Editing a minibinder against an F420-dependent oxidoreductase

The target is a TIGR03668 family PPOX class F420-dependent oxidoreductase from a Nitrospinota bacterium.

Target sequence: MTAPLLPDDAWRFVTRARVARLATASRDAAPHVVPVVFAVVDGKIYVPVDGKQKKDIERLKRLDNIRENAQVSFLVDHYEDDWAKLGFVLIFGSATIIHAEADAAAYEKAAELLREKYAQYRGPITLHAWMIEITLHRAASWGAMGEEEPQK

Starting minibinder, 65 residues: NEEEDRIEAELYTLALKLFRKLGRAVAKSGPATKLQSKALRILEDFIEEYEEKQEEKKKKKKKKQ

The two are predicted to dock like this:
């Protein structure tokens, strides 16, 4: 990685999060946003496609959108009523659809981290051979990144 | 037959390589043209169909045992 797009605290804010919002758009700029799980590997973001949802890949709007328009936004946020503690990281990037065989090195590294991060991938859910890889182009952070949060 | 199987396996390998290459090239620009996105979808559909056929072959072989 040549130069970081985000300060270390903002990166930790992202990597600690378990759910993000992935925004995609059709060729005609019709927006779509859904919650996703993810892993960060070597400064890129990997969003899995669950094995039990294989048929849904063909109907999933975000994959249709990515084929038509690779531009994506990726949002991690924290809300609570103490507004001094609000924060978010907004990432703008481009997405590609990768395959376990064609992109084996990147895929397996991401899959390993996904299994570490989410217990569901260690047993009940099989990762699909397809995966979304997001290359980051620009990022913005705002608010508290949770640095002061106690470990206990 | 064996020659048809060999040709299809070779096409699968090439489809994976082309899908990766074309997908990255398209992602560097703005929205994909209709032809570009159609090409990616065709490659993806072929890859998935081939993999589905291989899964069915495994199931039939397992059943016969």
């Amino acid at each position: 990685m040549t130069a970081p797009l985000l300060p270390d605290d903002a990166w930790r804010f992202v990597t600690r999060a378990r759910v993000a919002r992935l925004a995609t758009a059709s060729r005609d700029a019709a927006p779509h946003v859904v919650p996703v799980v993810f892993a960060v590997v070597d400064g890129k973001i990997y969003v899995p496609v669950d094995g039990k949802q294989k048929k849904d890949i063909e109907r999933l709007k975000r994959l249709d959108n990515i084929r038509e328009n690779a531009q994506v936004s990726f949002l991690v946020d924290h809300y609570e009523d103490d507004w001094a503690k609000l924060g978010f990281v907004l990432i703008f990037g481009s997405a590609t659809i990768i395959h376990a065989e064609a992109d084996a090195a990147a895929y397996e590294k991401a899959a390993e981290l996904l299994r570490e991060k989410y217990a569901q991938y260690r047993g009940p859910i099989t990762l699909h051979a397809w995966m979304i890889e997001i290359t980051l182009h620009r990022a913005a952070s705002w608010g508290a990144m949770g640095e002061e949060e106690p470990q206990k | 037959n064996e020659e048809e199987d060999r040709i299809e396996a070779e096409l699968y390998t090439l489809a994976l390589k082309l899908f990766r290459k074309l997908g990255r090239a398209v992602a560097k620009s703005g929205p994909a043209t209709k032809l570009q996105s159609k090409a990616l979808r065709i490659l993806e559909d072929f890859i998935e169909e081939y993999e589905e056929k291989q899964e069915e072959k495994k199931k039939k072989k397992k059943k016969k045992q």

All the structures and binding outcomes here come from computer prediction, and none has been measured.

The first design carries K53R, and its complex with the target is predicted to form about as readily as the starting one. Position 53 sits in the binder's second helix, where neither lysine nor arginine keeps up any contact with the target. The edit trades one long, positive side chain for another away from the interface, and the starting design remains the running best.

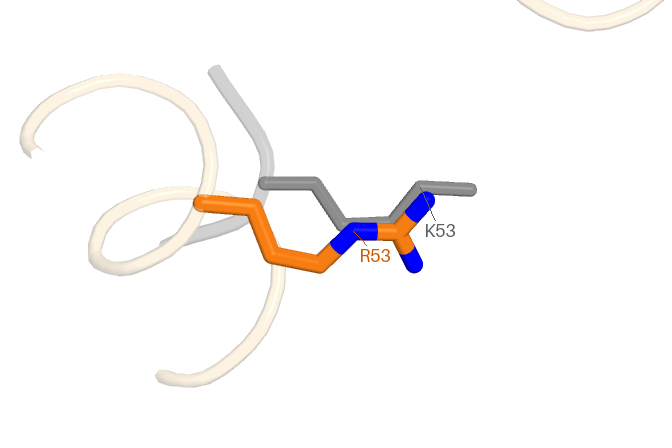
K53R on the binder, with no target residue near enough to draw; in the close-ups, old side chains are gray, new ones orange and target residues blue. Dashes in these pictures mark polar contacts in a single prediction; a bond that most other predictions lack is treated as absent in the text.

For F19Y + G23N + R24K + S37K, the predicted effect is affinity-reducing. In the binder's first helix, F19 rests against the target's I97 and W130, G23 grazes T96, and R24 forms salt bridges with D103 and E133. In the second helix, S37 hydrogen bonds to the target's R27 and lies against E68. After the edits, the binder has no reliable placement on the target. Crowding at 23 or a new positive charge near R27 could be responsible, but the four edits cannot be separated. All are dropped.

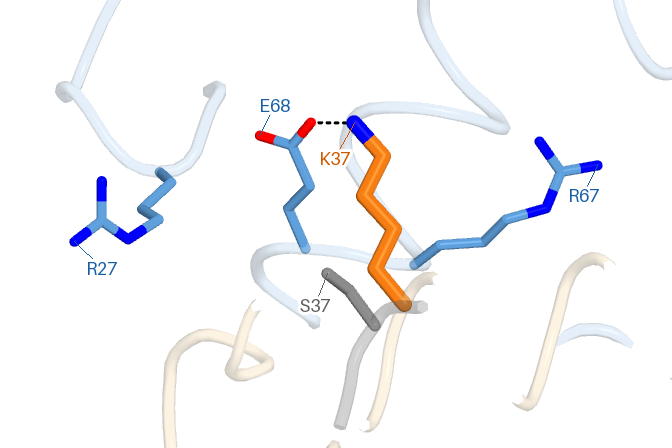
The binder's S37K edit, with target residues R27, R67 and E68.

Variant R24A + T33S + K34L + E51M is predicted to lower affinity. It removes the binder's R24 salt bridges and the carboxylate of E51, which hydrogen bonds to the target's H99. It also changes T33, in the loop between the helices, and neighboring K34, both near the target's R27. How this variant would sit is uncertain. Losing polar partners in both helices is a plausible cost, though no single edit can be blamed, and none is kept.

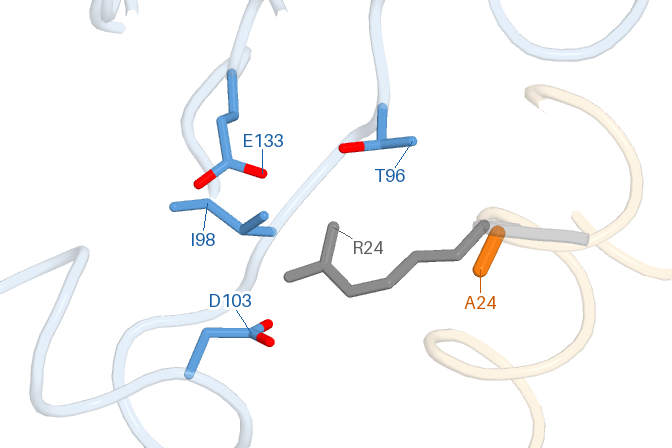
The binder's R24A edit, with target residues T96, I98, D103 and E133.

In a word, the prediction for K34D is neutral. The binder's lysine, at the start of the second helix, leans on the target's R27, while the shorter aspartate only brushes it. A negative charge beside an arginine looks attractive on paper, but no salt bridge appears. The running best keeps K34.

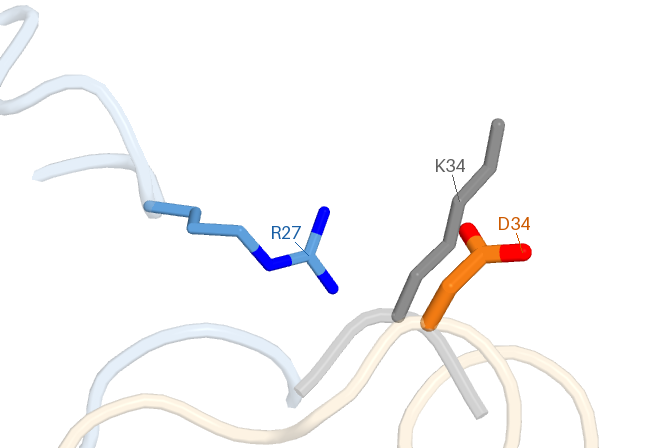
The binder's K34D edit, with the target's R27.

If we introduce L16Q, we can expect looser binding. L16, in the binder's first helix, nestles against the target's H99 and A102, and with glutamine there the binder finds no convincing pose. Leucine can cover a histidine ring and an alanine methyl group without needing hydrogen bond partners, whereas a partly buried amide usually needs them. This lone edit suggests that the patch favors a nonpolar side chain, and L16 stays.

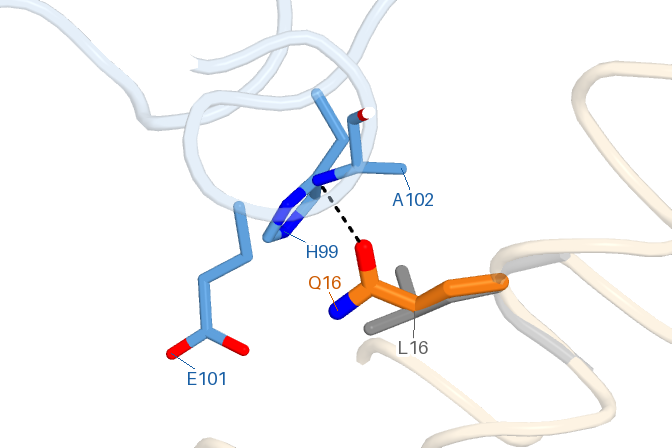
The binder's L16Q edit, with target residues H99, E101 and A102.

With E48Q, the complex is predicted to form about as readily as before. E48, in the binder's second helix, both touches the target's W130 and hydrogen bonds to it. Glutamine loses the packing but keeps the hydrogen bond, since an amide oxygen can accept one too. The negative charge seems dispensable here, but removing it gains nothing, so the edit is left behind.

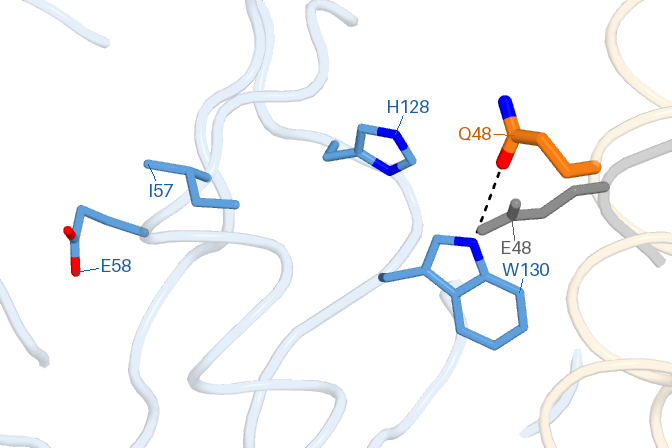
The binder's E48Q edit, with target residues I57, E58, H128 and W130.

The predicted effect of E44Y is affinity-enhancing. One turn earlier in the same helix, the binder's E44 forms a salt bridge with the target's R67 and touches W130. Tyrosine gives up the salt bridge, but reaches the target's L63 while both packing against W130 and hydrogen bonding to it. Back in the loop, the binder's T33 gains a backbone hydrogen bond to the target's R27. A broad ring covering nonpolar surface appears to be worth more here than an ion pair, and this design becomes the running best.

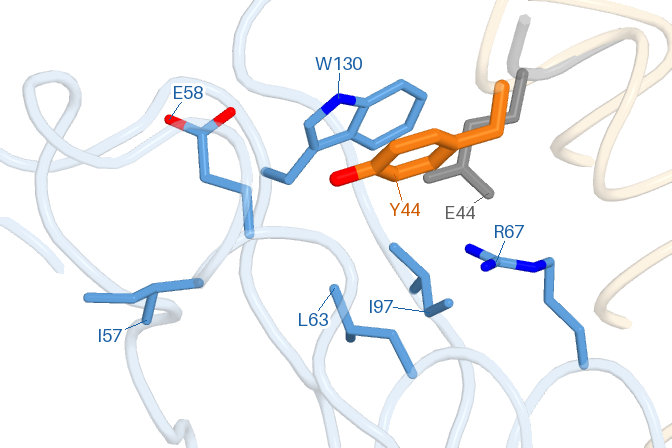
The binder's E44Y edit, with target residues I57, E58, L63, R67, I97 and W130.

Variant P31I is predicted to enhance affinity. The proline in the binder's loop only skims the target's E68, N69 and Q71, whereas isoleucine settles against N69. Next door, the binder's G30 gains a backbone-to-backbone hydrogen bond with the target's A70, although K34 slips away from R27. Proline restricts backbone geometry, so replacing it may let the loop fit more closely as well as adding side-chain contact. The running best now carries E44Y + P31I.

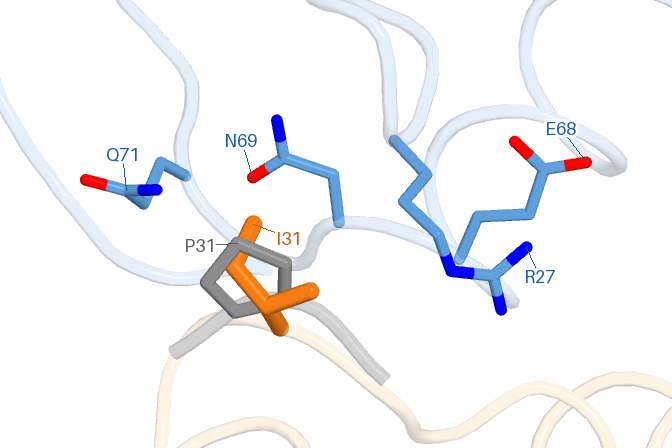
The binder's P31I edit, with target residues R27, E68, N69 and Q71.

Summed up in a word, the prediction for Y44V is worse. Valine still touches the target's W130 but loses tyrosine's contact with L63, and a new salt bridge between the binder's R41 and the target's E68 does not make up the difference. Being nonpolar is apparently not enough at 44, where the side chain also seems to need reach. Y44 stays.

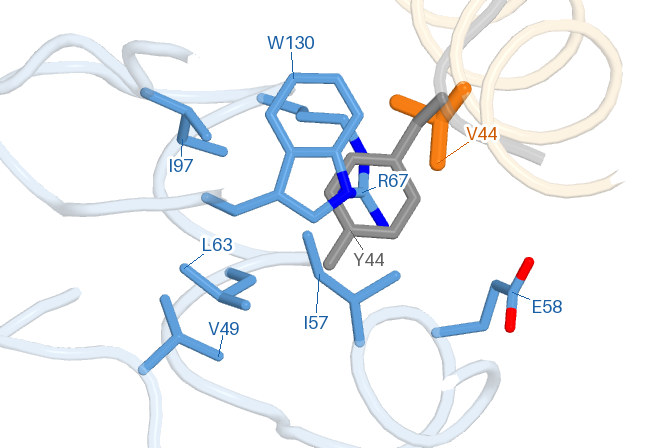
The binder's Y44V edit, with target residues V49, I57, E58, L63, R67, I97 and W130.

Introducing A27Y + S37Y + R41D + Y44E gives much looser predicted binding. The binder's A27, in the first helix, lies lightly against the target's A70, S94, A95 and T96, and its S37 is tucked against R27 and E68, so both tyrosines may be short of room. The binder's R41 sits near the target's R67 but forms a salt bridge with D64, which aspartate would tend to repel. Y44E also undoes an earlier gain. With no trustworthy pose for the variant, these remain possible causes only, and the set is discarded.

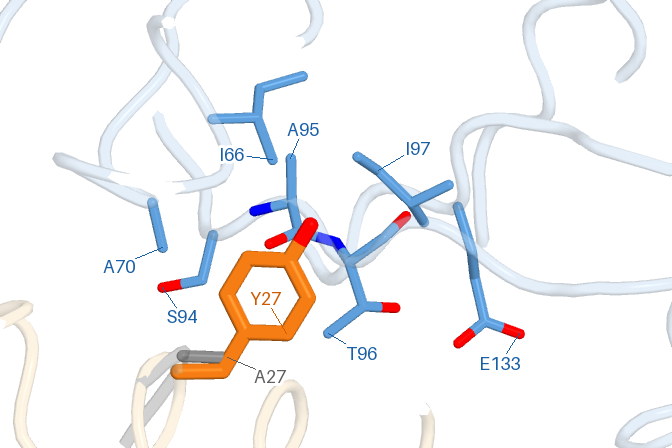
The binder's A27Y edit, with the variant laid onto the earlier design's pose, beside target residues I66, A70, S94, A95, T96, I97 and E133.

If the binder takes on G23S, the complex should form about as readily, according to the prediction. Glycine at this first-helix position hardly meets the target's T96, while serine donates or accepts a hydrogen bond at the backbone of the target's I97. There is room for a small side chain, then, but the bond brings no clear benefit, perhaps because it only replaces bonds to water. The running best keeps G23.

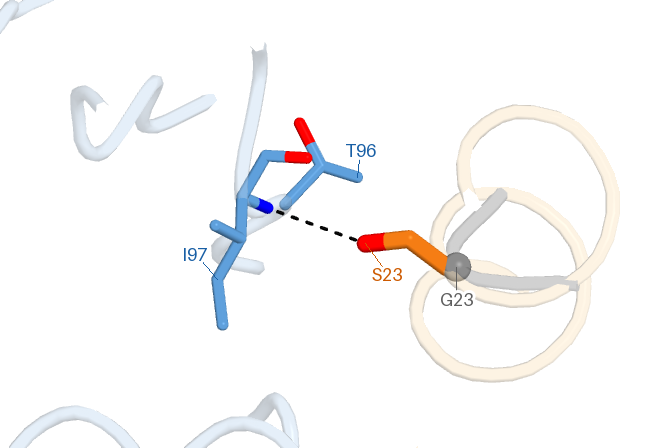
The binder's G23S edit, with target residues T96 and I97.

For Y12F + I31T + K34I + L40F, the predicted effect is strongly affinity-reducing. Locally, little looks amiss. In the first helix, F12 packs against the target's E101, which Y12 only grazed along with H99. T31 still meets the target's N69, position 34 stays at the fringe of R27, and F40 rests on R67 as L40 did. The losses come elsewhere: the binder's L16, R20 and S37 stop packing against the target's E101, D103 and E68, respectively. That suggests a shift affecting both helices, but it cannot be traced to one edit, and none is carried forward.

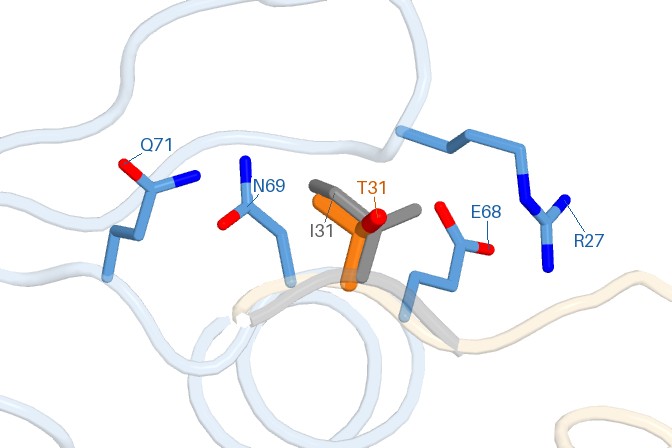
The binder's I31T edit, with target residues R27, E68, N69 and Q71.

Variant A32H is predicted to lower affinity. The backbone of A32, in the binder's loop, hydrogen bonds to the target's R27 and to the backbone of E68, and the residue also packs against E68. Histidine keeps all this and reaches the target's R67. The binder's K34 returns to R27 and its S37 bonds to the backbone of R67, but I31 comes away from N69. The ring may be pushing the loop out of its preferred fit, though the added contacts leave the outcome only partly explained. The edit is dropped.

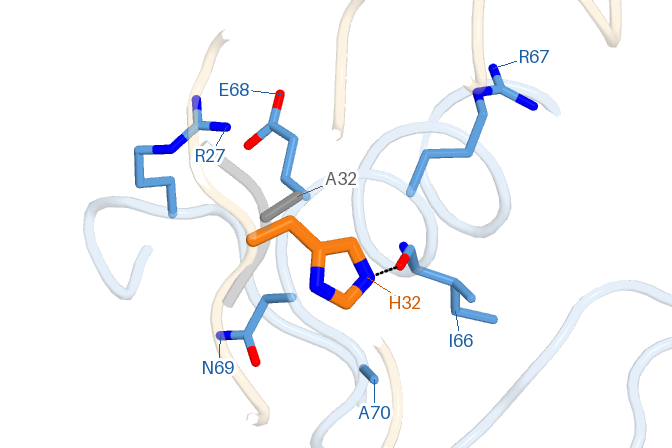
The binder's A32H edit, with target residues R27, I66, R67, E68, N69 and A70.

One word covers the prediction for I31L: neutral. Leucine keeps the loop's contact with the target's N69 and also touches R27, as does the binder's K34 once more. The extra contact brings no clear gain, which suggests that either of these similarly sized nonpolar side chains will serve. I31 stays in the running best.

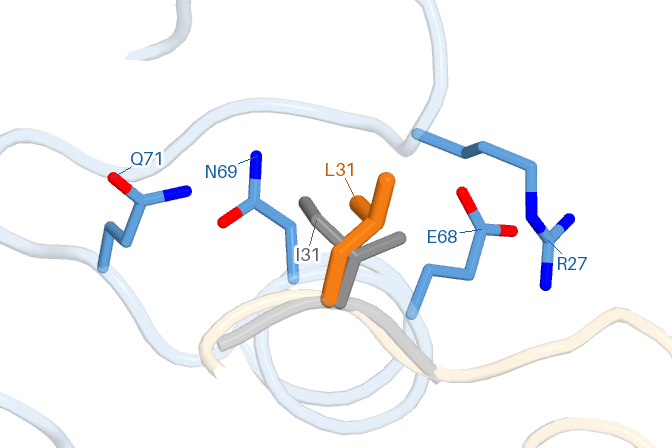
The binder's I31L edit, with target residues R27, E68, N69 and Q71.

If we introduce Y44R, the expected result is looser binding. Arginine loses tyrosine's packing against the target's L63 and W130 and puts a positive charge close to R67. The binder's R41 also moves off R67 and loses its salt bridge with the target's D64. Length alone does not seem to suffice: taken with glutamate and valine, this points to a preference for a large, uncharged side chain that spans L63 and W130. Y44 is retained.

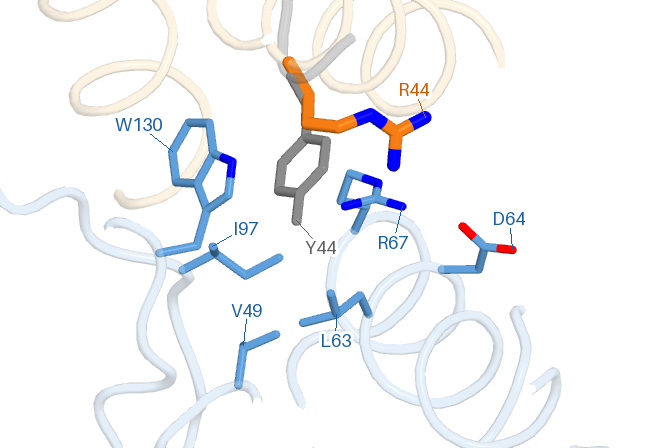
The binder's Y44R edit, with target residues V49, L63, D64, R67, I97 and W130.

With F19H + A32G + L35A + I42A, the complex is predicted to form more readily. The binder's H19 lies against the target's I97 and W130, as phenylalanine did. G32 gives up packing on the target's E68 but keeps the backbone hydrogen bonds to R27 and E68. Positions 35 and 42, in the second helix, have no lasting target contact before or after. Nearby, the binder's K34 regains the target's R27, and S37 now packs against R67. A more flexible loop or a resettled helix could explain the closer fit, but no edit can take the credit alone. All four join the running best.

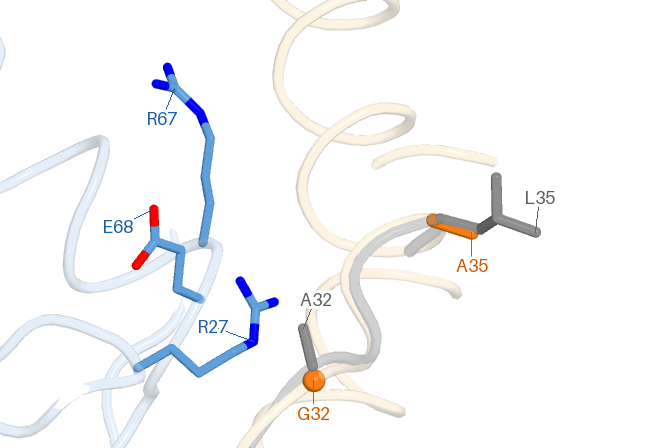
The binder's A32G and L35A edits, with target residues R27, R67 and E68.

The predicted effect of K34R is affinity-neutral. Arginine leans on the target's R27 as lysine did, but brings the positive charges close together, and the binder's T33 loses its backbone hydrogen bond to R27. These changes make little overall difference. Since aspartate was also tolerated earlier, charge at 34 seems to matter little, and the lysine stays.

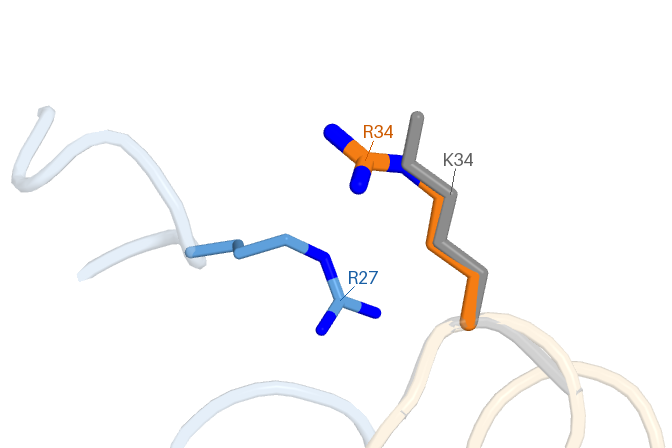
The binder's K34R edit, with the target's R27.

The best design overall is the starting sequence with F19H + P31I + A32G + L35A + I42A + E44Y. It is predicted to bind far better than the start, and its interface is modelled with confidence.

Final sequence: NEEEDRIEAELYTLALKLHRKLGRAVAKSGIGTKAQSKALRALYDFIEEYEEKQEEKKKKKKKKQ

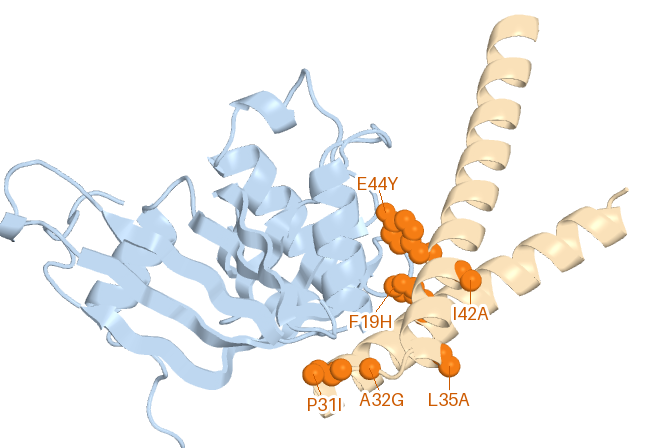
The whole final complex, with the target in pale blue, the binder in pale orange and the side chains that differ from the start as orange spheres.

For this target, the predictions favor nonpolar cover from both helices. The clearest preferences are leucine at binder position 16, against the target's H99, E101 and A102, and tyrosine at 44, spanning L63 and W130. A ring at 19 meets the target's I97 and W130, with the binder's I47 and E48 also gathered around that tryptophan.

In the binder's loop, they favor isoleucine or leucine at 31, against the target's N69, and a small residue at 32. The backbone at 30, 32 and 33 hydrogen bonds with the target's A70, E68 and R27. The best design also keeps L40 against the target's R67 and polar pairs from binder to target: R20 with D103, S37 with R27, R41 with D64 and E51 with H99. None of these residues was edited alone.

The predictions argue against glutamine at 16, proline at 31, histidine at 32, and a short or charged side chain at 44. Bulk at 27 and 37 is suspect, though it was only tried alongside other edits. The single swaps at 23, 34, 48 and 53 offer little predicted gain.